The starting design was a 70-residue helical minibinder for which no reliable position could be found on its target, a DED domain-containing protein from Bdelloidea. All structures and binding outcomes described here were predicted by computer, and none was measured.

Target sequence: MDQNSLRLRTLLIDIGDKLSNDDRITLGFLLADDVPRRDLDTIARDKRTSMNIIWETLINRQKITPENVDYLILRLENIRRMDLVRQLKQYSSTVKSGNPVVKSSTSSDLFNRIDP

Starting design: PSEEERKAEQIAKVLDAHYEFAEIAKKEGLAEARKALEKRIRELNEEGPLMPEVLRKARRIADIFFKMNQ

Predicted structure:
């Protein structure tokens, strides 16, 4: 598995764990174009159900890729989870710099993206 | 039944309506889907009054959905 793909999936699990039940329901409707109804119904009926089935569907349909998470960013903005939006933007910035999993040269290639 | 259980049942009815009209929006357009959804929510509320928070959530979800698909 590509390292960015692993990072993406790890990030999506964490985001899913942070979504409230209301968030999951509202977000689910914003995903209805691209996710089978049975998966959305499962999320809506059982607040303990993981979002992971939704994430895998979106990845398989290329709505979310390691290089482009804008689809999810927009939807999280619309449900007003700006903390999760920032988390996704940080991930996206790391991927676009090209070295998301380096034993980093801490002072060099990435410092201009981390600080204002 | 608890208040949370009654809310969940009402949310399920509203979700069924939203899924149906999201499908209509793909096939027939947003204006027709919105009209049908609003009519369905009125019918549900007349059959058994929906909790105010459920009505607000239904309207919020619809507004977000149609904004994003305009």
């Amino acid at each position: 598995m590509d390292q960015n793909s692993l990072r993406l999936r790890t990030l999506l699990i964490d985001i899913g764990d942070k979504l409230s039940n209301d968030d999951r329901i509202t977000l689910g409707f914003l995903l209805a174009d691209d996710v089978p109804r049975r998966d959305l119904d499962t999320i809506a009926r059982d607040k303990r159900t993981s979002m992971n089935i939704i994430w895998e569907t979106l990845i398989n349909r290329q709505k979310i890729t390691p290089e482009n998470v804008d689809y999810l960013i927009l939807r999280l903005e619309n449900i007003r989870r700006m903390d999760l939006v920032r988390q996704l933007k940080q991930y996206s910035s790391t991927v676009k710099s090209g070295n998301p999993v380096v034993k980093s040269s801490t002072s060099s290639d990435l410092f201009n993206r981390i600080d204002p | 039944p608890s208040e949370e259980e009654r809310k969940a049942e009402q949310i399920a009815k509203v979700l069924d309506a939203h899924y149906e009209f999201a499908e209509i929006a793909k096939k027939e357009g947003l204006a027709e889907a919105r009209k049908a959804l609003e009519k369905r929510i009125r019918e549900l509320n007349e059959e058994g009054p929906l909790m105010p928070e459920v009505l607000r959530k239904a309207r919020r979800i619809a507004d977000i959905f149609f904004k994003m698909n305009q």

Each design was compared with its parent sequence, the best one available at that point. Mutations were always made in the binder.

## Design 1: positions 64, 65 and 67

The first design put alanine in place of Ile64, tryptophan in place of Phe65 and arginine in place of Lys67, all in helix 3. It scored far above the start and became the parent sequence.

The binder now had a defined position. Ala64 rested against the target's Leu30, and Trp65 covered target Phe29 and Leu30, a hydrophobic patch suited to a broad aromatic ring. Arg67 lay against target Asn78 and hydrogen-bonded to its backbone, despite the nearby positive charge of target Arg80. Because the mutations arrived together, none could be credited alone.

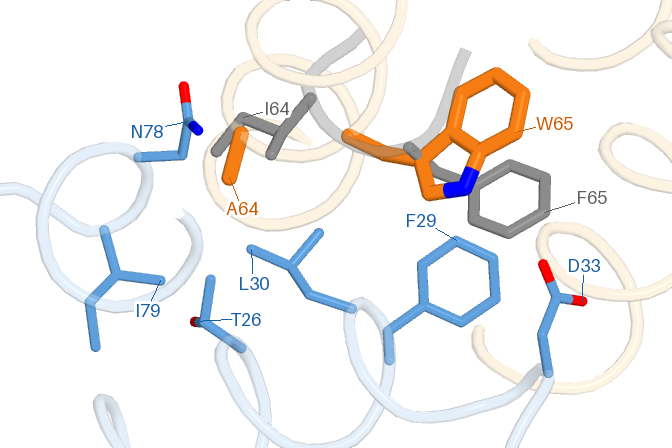
Alanine in place of Ile64 and tryptophan in place of Phe65, with old side chains gray, new ones orange and target residues, including Phe29 and Leu30, blue. Only one of the repeated predictions is pictured each time, with dashes for its possible hydrogen bonds; some don't hold up in repeat predictions, and the text doesn't count them.

## Design 2: positions 16, 19 and 60

With arginine in place of Asp16, phenylalanine in place of Tyr19 and histidine in place of Arg60, predicted affinity decreased sharply, and the mutations were dropped.

The binder could no longer be placed reliably. In the parent sequence, Asp16 formed a salt bridge with target Arg37, Tyr19 lay against target Phe29, Ala32 and Arg37, and Arg60 paired with target Asp22 and Asp23. Reversing the charge at 16 probably introduced repulsion, while the shorter, mostly neutral histidine would be a poor partner for the aspartates.

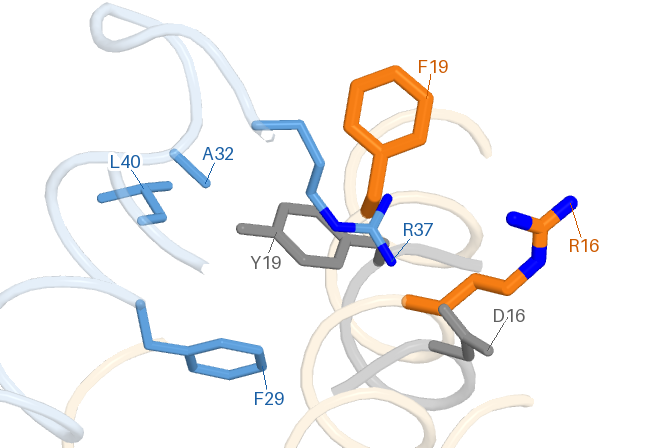
Phenylalanine in place of Tyr19 and arginine in place of Asp16, beside target Phe29, Ala32, Arg37 and Leu40.

## Design 3: position 60

Glycine in place of Arg60 scored below the parent sequence and was not kept.

Besides making its salt bridges, the arginine had packed against target Asp22 and Thr26 and hydrogen-bonded to the backbones of target Asp22 and Ile79. Glycine only grazed Thr26. New packing between binder Lys57 and target Asp22 apparently could not make up for removing a long, positive side chain from this acidic region.

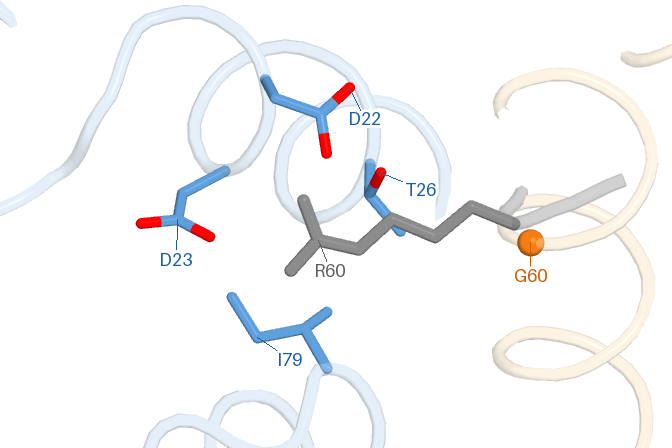
Glycine in place of Arg60, with target Asp22, Asp23, Thr26 and Ile79.

## Design 4: positions 12, 64 and 67

Glutamate in place of Ala12, threonine in place of Ala64 and alanine in place of Arg67 were together predicted to be very harmful, so the parent sequence stood.

No dependable binding arrangement remained. Ala12 had made no consistent contact, but Ala64 had touched target Leu30 and Arg67 had bonded to target Asn78. Crowding by the branched threonine and loss of the arginine's hydrogen bond were both plausible causes.

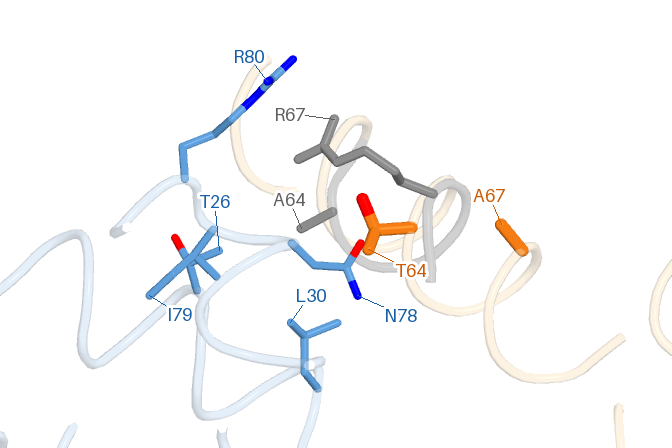
Threonine in place of Ala64 and alanine in place of Arg67, near target Leu30, Asn78, Ile79 and Arg80.

## Design 5: position 67

Tryptophan in place of Arg67 scored far below the parent sequence and was discarded.

The mutation removed a positive charge close to target Arg80, yet the binder's placement became uncertain. This suggested that the flexible arginine, able to reach the backbone of target Asn78, suited the site better than a bulky, rigid ring.

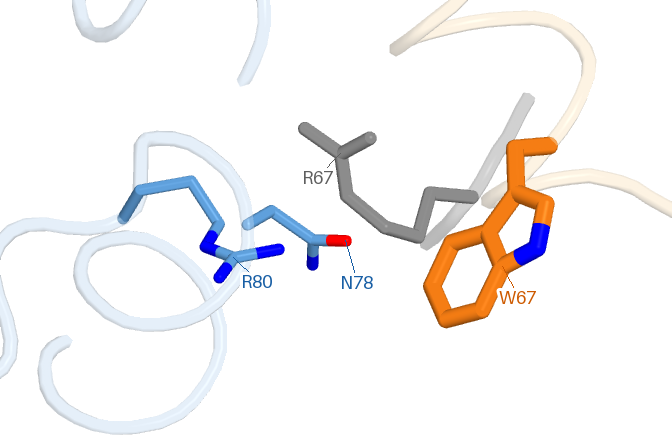
Tryptophan in place of Arg67, beside target Asn78 and Arg80.

## Design 6: position 64

Predicted affinity decreased greatly with leucine in place of Ala64, and alanine was retained.

Alanine's methyl group had met target Leu30, whereas leucine left the binder without a well-defined position. A larger hydrophobic side chain can bury more surface only where there is room for it, and here the two proteins probably lay too close together.

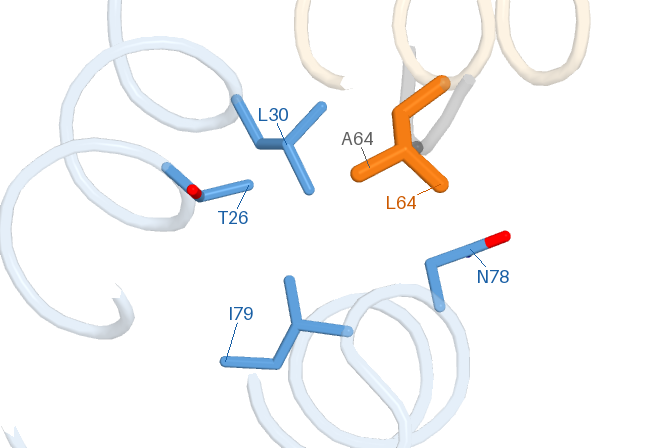
Leucine in place of Ala64, among target Thr26, Leu30, Asn78 and Ile79.

## Design 7: position 57

Leucine in place of Lys57, in helix 3, greatly increased predicted affinity and was carried into the parent sequence.

Lysine had formed a salt bridge with target Asp22 and touched target Ile25. Leucine packed against both, and binder Arg60 also gave up its salt bridge to Asp22. Exposed salt bridges often contribute little, because their charges are already well solvated by water. A nonpolar neighbor for Ile25 may have been worth more than those charge pairs.

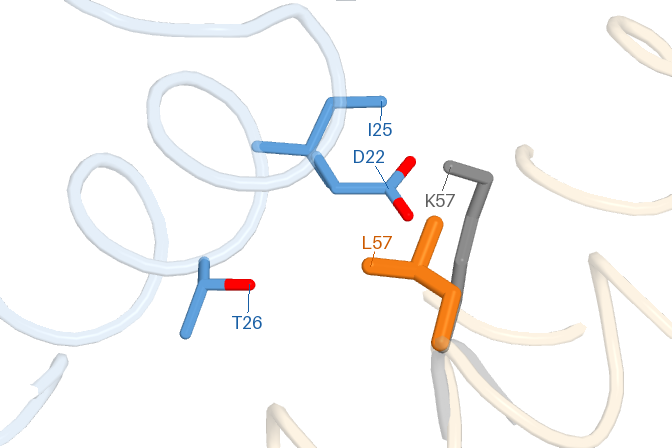
Leucine in place of Lys57, with target Asp22, Ile25 and Thr26.

## Design 8: position 64

Isoleucine in place of Ala64 restored the starting residue. The design scored far below the parent sequence and was set aside.

Isoleucine kept the contact with target Leu30 and also reached target Asn78 and Ile79. However, binder Arg60 no longer packed against target Asp23, nor binder Arg67 against Asn78. The extra bulk seemed to gain contacts at its neighbors' expense, which suggested that alanine had contributed to the improvement in Design 1.

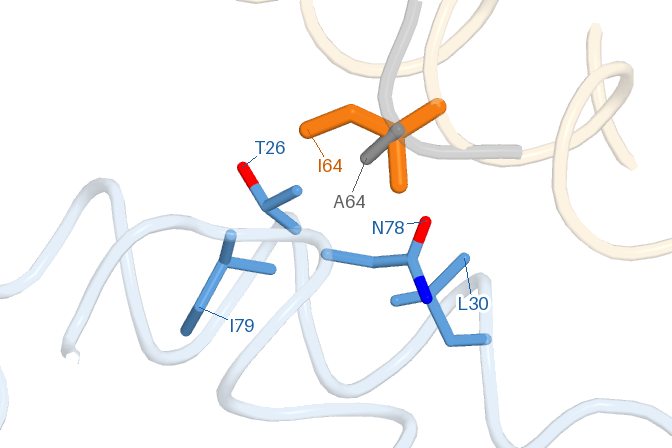
Isoleucine in place of Ala64, near target Thr26, Leu30, Asn78 and Ile79.

## Design 9: positions 11, 19 and 57

This design combined phenylalanine in place of Ile11, tryptophan in place of Tyr19 and tryptophan in place of Leu57. The set was predicted to be very harmful and was not adopted.

Each new ring kept its predecessor's partners, and Trp57 added a hydrogen bond to target Asp22. Elsewhere, binder Leu15 shifted from target Ile25 to Phe29, binder Phe21 left Phe29, and binder Lys26 lost its salt bridge with target Asp33. Binder Glu53 also came near the similarly charged Asp22. The larger rings may have displaced the helices, though no single mutation could be blamed.

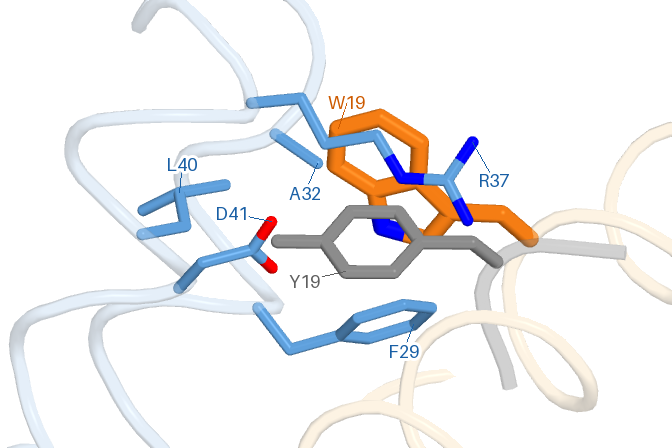
Tryptophan in place of Tyr19, with target Phe29, Ala32, Arg37 and Leu40.

## Design 10: position 64

Methionine in place of Ala64 caused a large decrease in predicted affinity, leaving the parent sequence unchanged.

Methionine extended beyond target Leu30 to Thr26, Asn78 and Ile79. Meanwhile, binder Phe21, Leu57 and Arg60 lost their packing against target Phe29, Asp22 and Asp23, respectively. Since methionine is flexible and unbranched, size appeared a likelier problem at this position than branching.

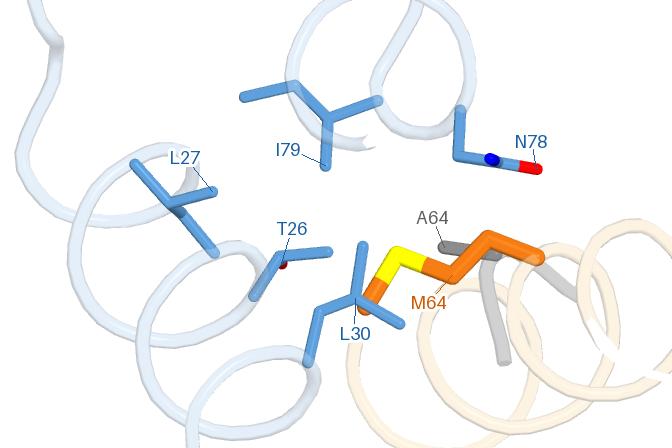
Methionine in place of Ala64, among target Thr26, Leu27, Leu30, Asn78 and Ile79.

## Design 11: positions 26, 60 and 67

A design with asparagine in place of Lys26, leucine in place of Arg60 and valine in place of Arg67 scored far below the parent sequence and was dropped.

Asn26 made no lasting contact where lysine had paired with target Asp33. Leu60 merely brushed target Thr26, losing the salt bridge to target Asp23 and the hydrogen bond to the backbone of target Ile79. Val67 scarcely reached target Asn78. Binder Phe21 and Met68 also parted from target Phe29 and Leu74, respectively. The replacements probably lacked the length and polar groups that these sites favored.

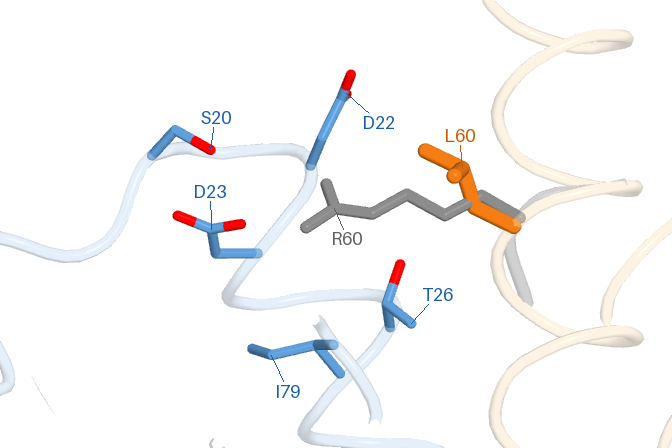
Leucine in place of Arg60, near target Asp22, Asp23, Thr26 and Ile79.

## Design 12: positions 19, 57 and 61

Phenylalanine in place of Tyr19, isoleucine in place of Leu57 and phenylalanine in place of Ile61 together decreased predicted affinity, and none was kept.

Tyr19 had touched target Phe29, Ala32, Arg37 and Leu40, but Phe19 retained only Ala32. Ile57 kept leucine's partners, while position 61 traded target Thr26 for Leu30 and stayed on Phe29. Along helix 1, binder Ile11 and Val14 replaced His18 and Phe21 against Phe29, Ala12 gained a backbone hydrogen bond with target Arg37, and Leu15 left target Ile25. The helix appeared to have settled differently, although the mutation responsible was unclear.

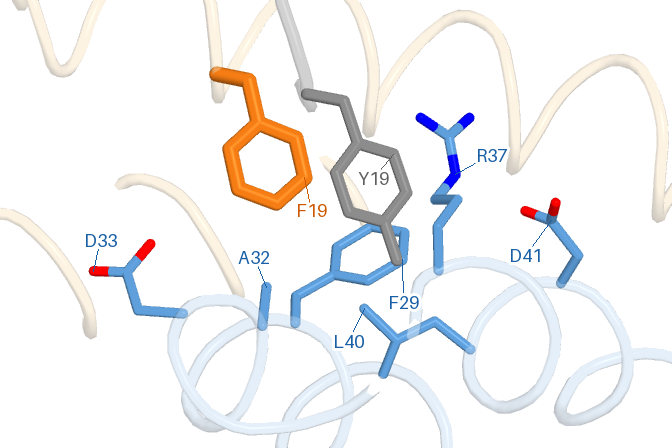
Phenylalanine in place of Tyr19, beside target Phe29, Ala32, Arg37 and Leu40.

## Design 13: position 19

Glycine in place of Tyr19 was predicted to be harmful, so tyrosine stayed.

Glycine preserved none of the ring's contacts. Binder Val14 and Leu15 moved onto target Phe29 as Phe21 left it, Leu15 lost target Ile25, and the salt bridge from binder Lys26 to target Asp33 disappeared. Tyrosine probably helped seat helix 1 on the target, and glycine may also have made that helix less stable.

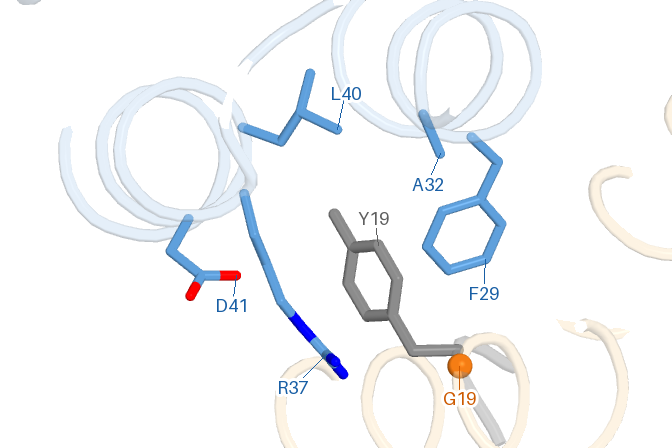
Glycine in place of Tyr19, with target Phe29, Ala32, Arg37 and Leu40.

## Design 14: position 64

With asparagine in place of Ala64, the design scored far below the parent sequence and was discarded.

Asparagine exchanged the contact with target Leu30 for contacts with target Thr26, Asn78 and Ile79, including a backbone hydrogen bond with Asn78. As with isoleucine, binder Arg60 and Arg67 lost packing against target Asp23 and Asn78. The new hydrogen bond apparently did not offset the cost of a larger, polar group in this tight space.

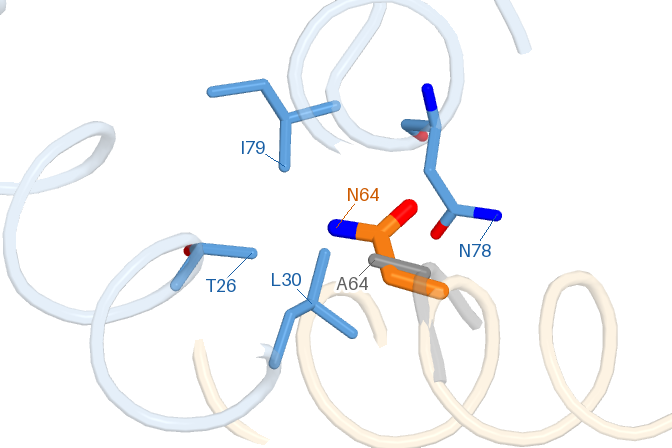
Asparagine in place of Ala64, near target Thr26, Leu30, Asn78 and Ile79.

## Design 15: position 28

Methionine in place of Glu28, in helix 1, scored above the parent sequence and was carried forward.

Neither residue touched the target consistently, and the only change noted elsewhere was that binder Phe21 left target Phe29. The contacts did not explain the improvement.

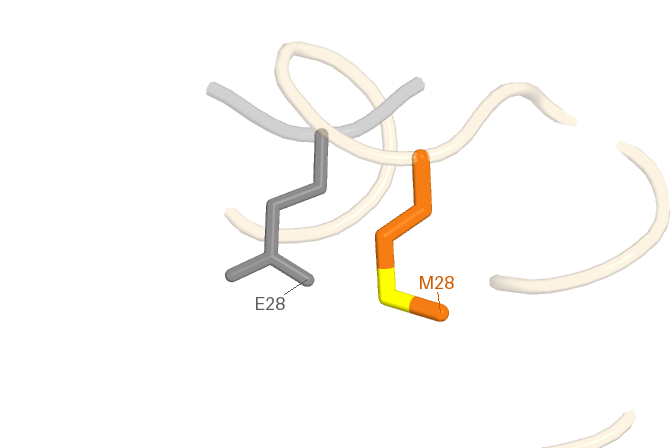
Methionine in place of Glu28, with no target residue near enough to be drawn.

## Design 16: position 57

Lysine in place of Leu57 brought back the starting residue. Predicted affinity decreased steeply, and leucine was retained.

Binder Lys57 and Arg60 both regained salt bridges with target Asp22. However, leucine's packing against target Asp22 and Ile25 was gone, as was that of Arg60 against target Asp23. Like Design 7, this suggested that close nonpolar packing mattered more here than charge pairing.

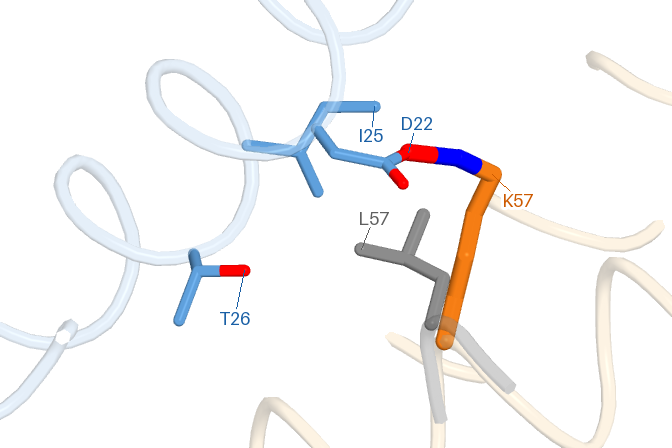
Lysine in place of Leu57, beside target Asp22, Ile25 and Thr26.

## The resulting binder

Design 15 was the best overall and scored far above the start, with a confidently predicted interface. It carried methionine in place of Glu28, leucine in place of Lys57, alanine in place of Ile64, tryptophan in place of Phe65 and arginine in place of Lys67.

Final sequence: PSEEERKAEQIAKVLDAHYEFAEIAKKMGLAEARKALEKRIRELNEEGPLMPEVLRLARRIADAWFRMNQ

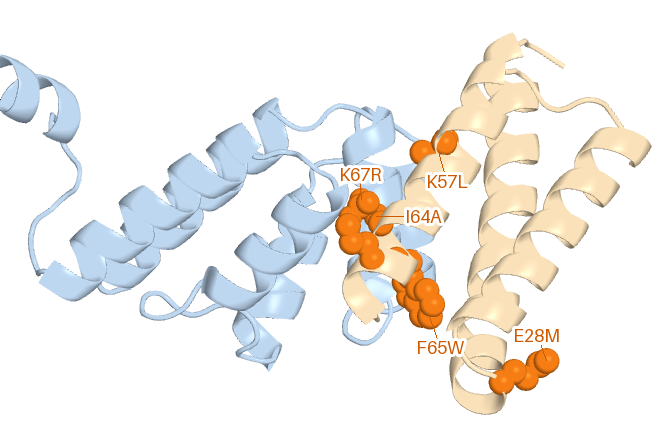
The whole final complex, with the target pale blue, the binder pale orange and side chains that differ from the start shown as orange spheres.

The predictions favored a binder that covered the target's hydrophobic Ile25, Phe29 and Leu30 and reached the surrounding polar groups with long side chains. On binder helix 3, that meant leucine at 57, a small alanine at 64, an arginine at 60 for target Asp23 and the Ile79 backbone, and another at 67 for the target's Asn78 backbone. Binder Ile61, Trp65 and Met68 supplied further nonpolar packing. On helix 1, the predictions favored Tyr19 against target Phe29, Ala32 and Arg37. Binder Asp16 paired with that arginine, while Ile11, Leu15, His18 and Ala22 helped cover the hydrophobic patch. None of these supporting residues was tested alone.

The predictions argued against enlarging Ala64, returning lysine to 57, removing the ring at 19 or replacing either arginine. Combinations that added several bulky rings or reversed the charge at 16 also fared poorly. An extra contact or salt bridge was repeatedly a poor trade when neighboring residues lost their packing.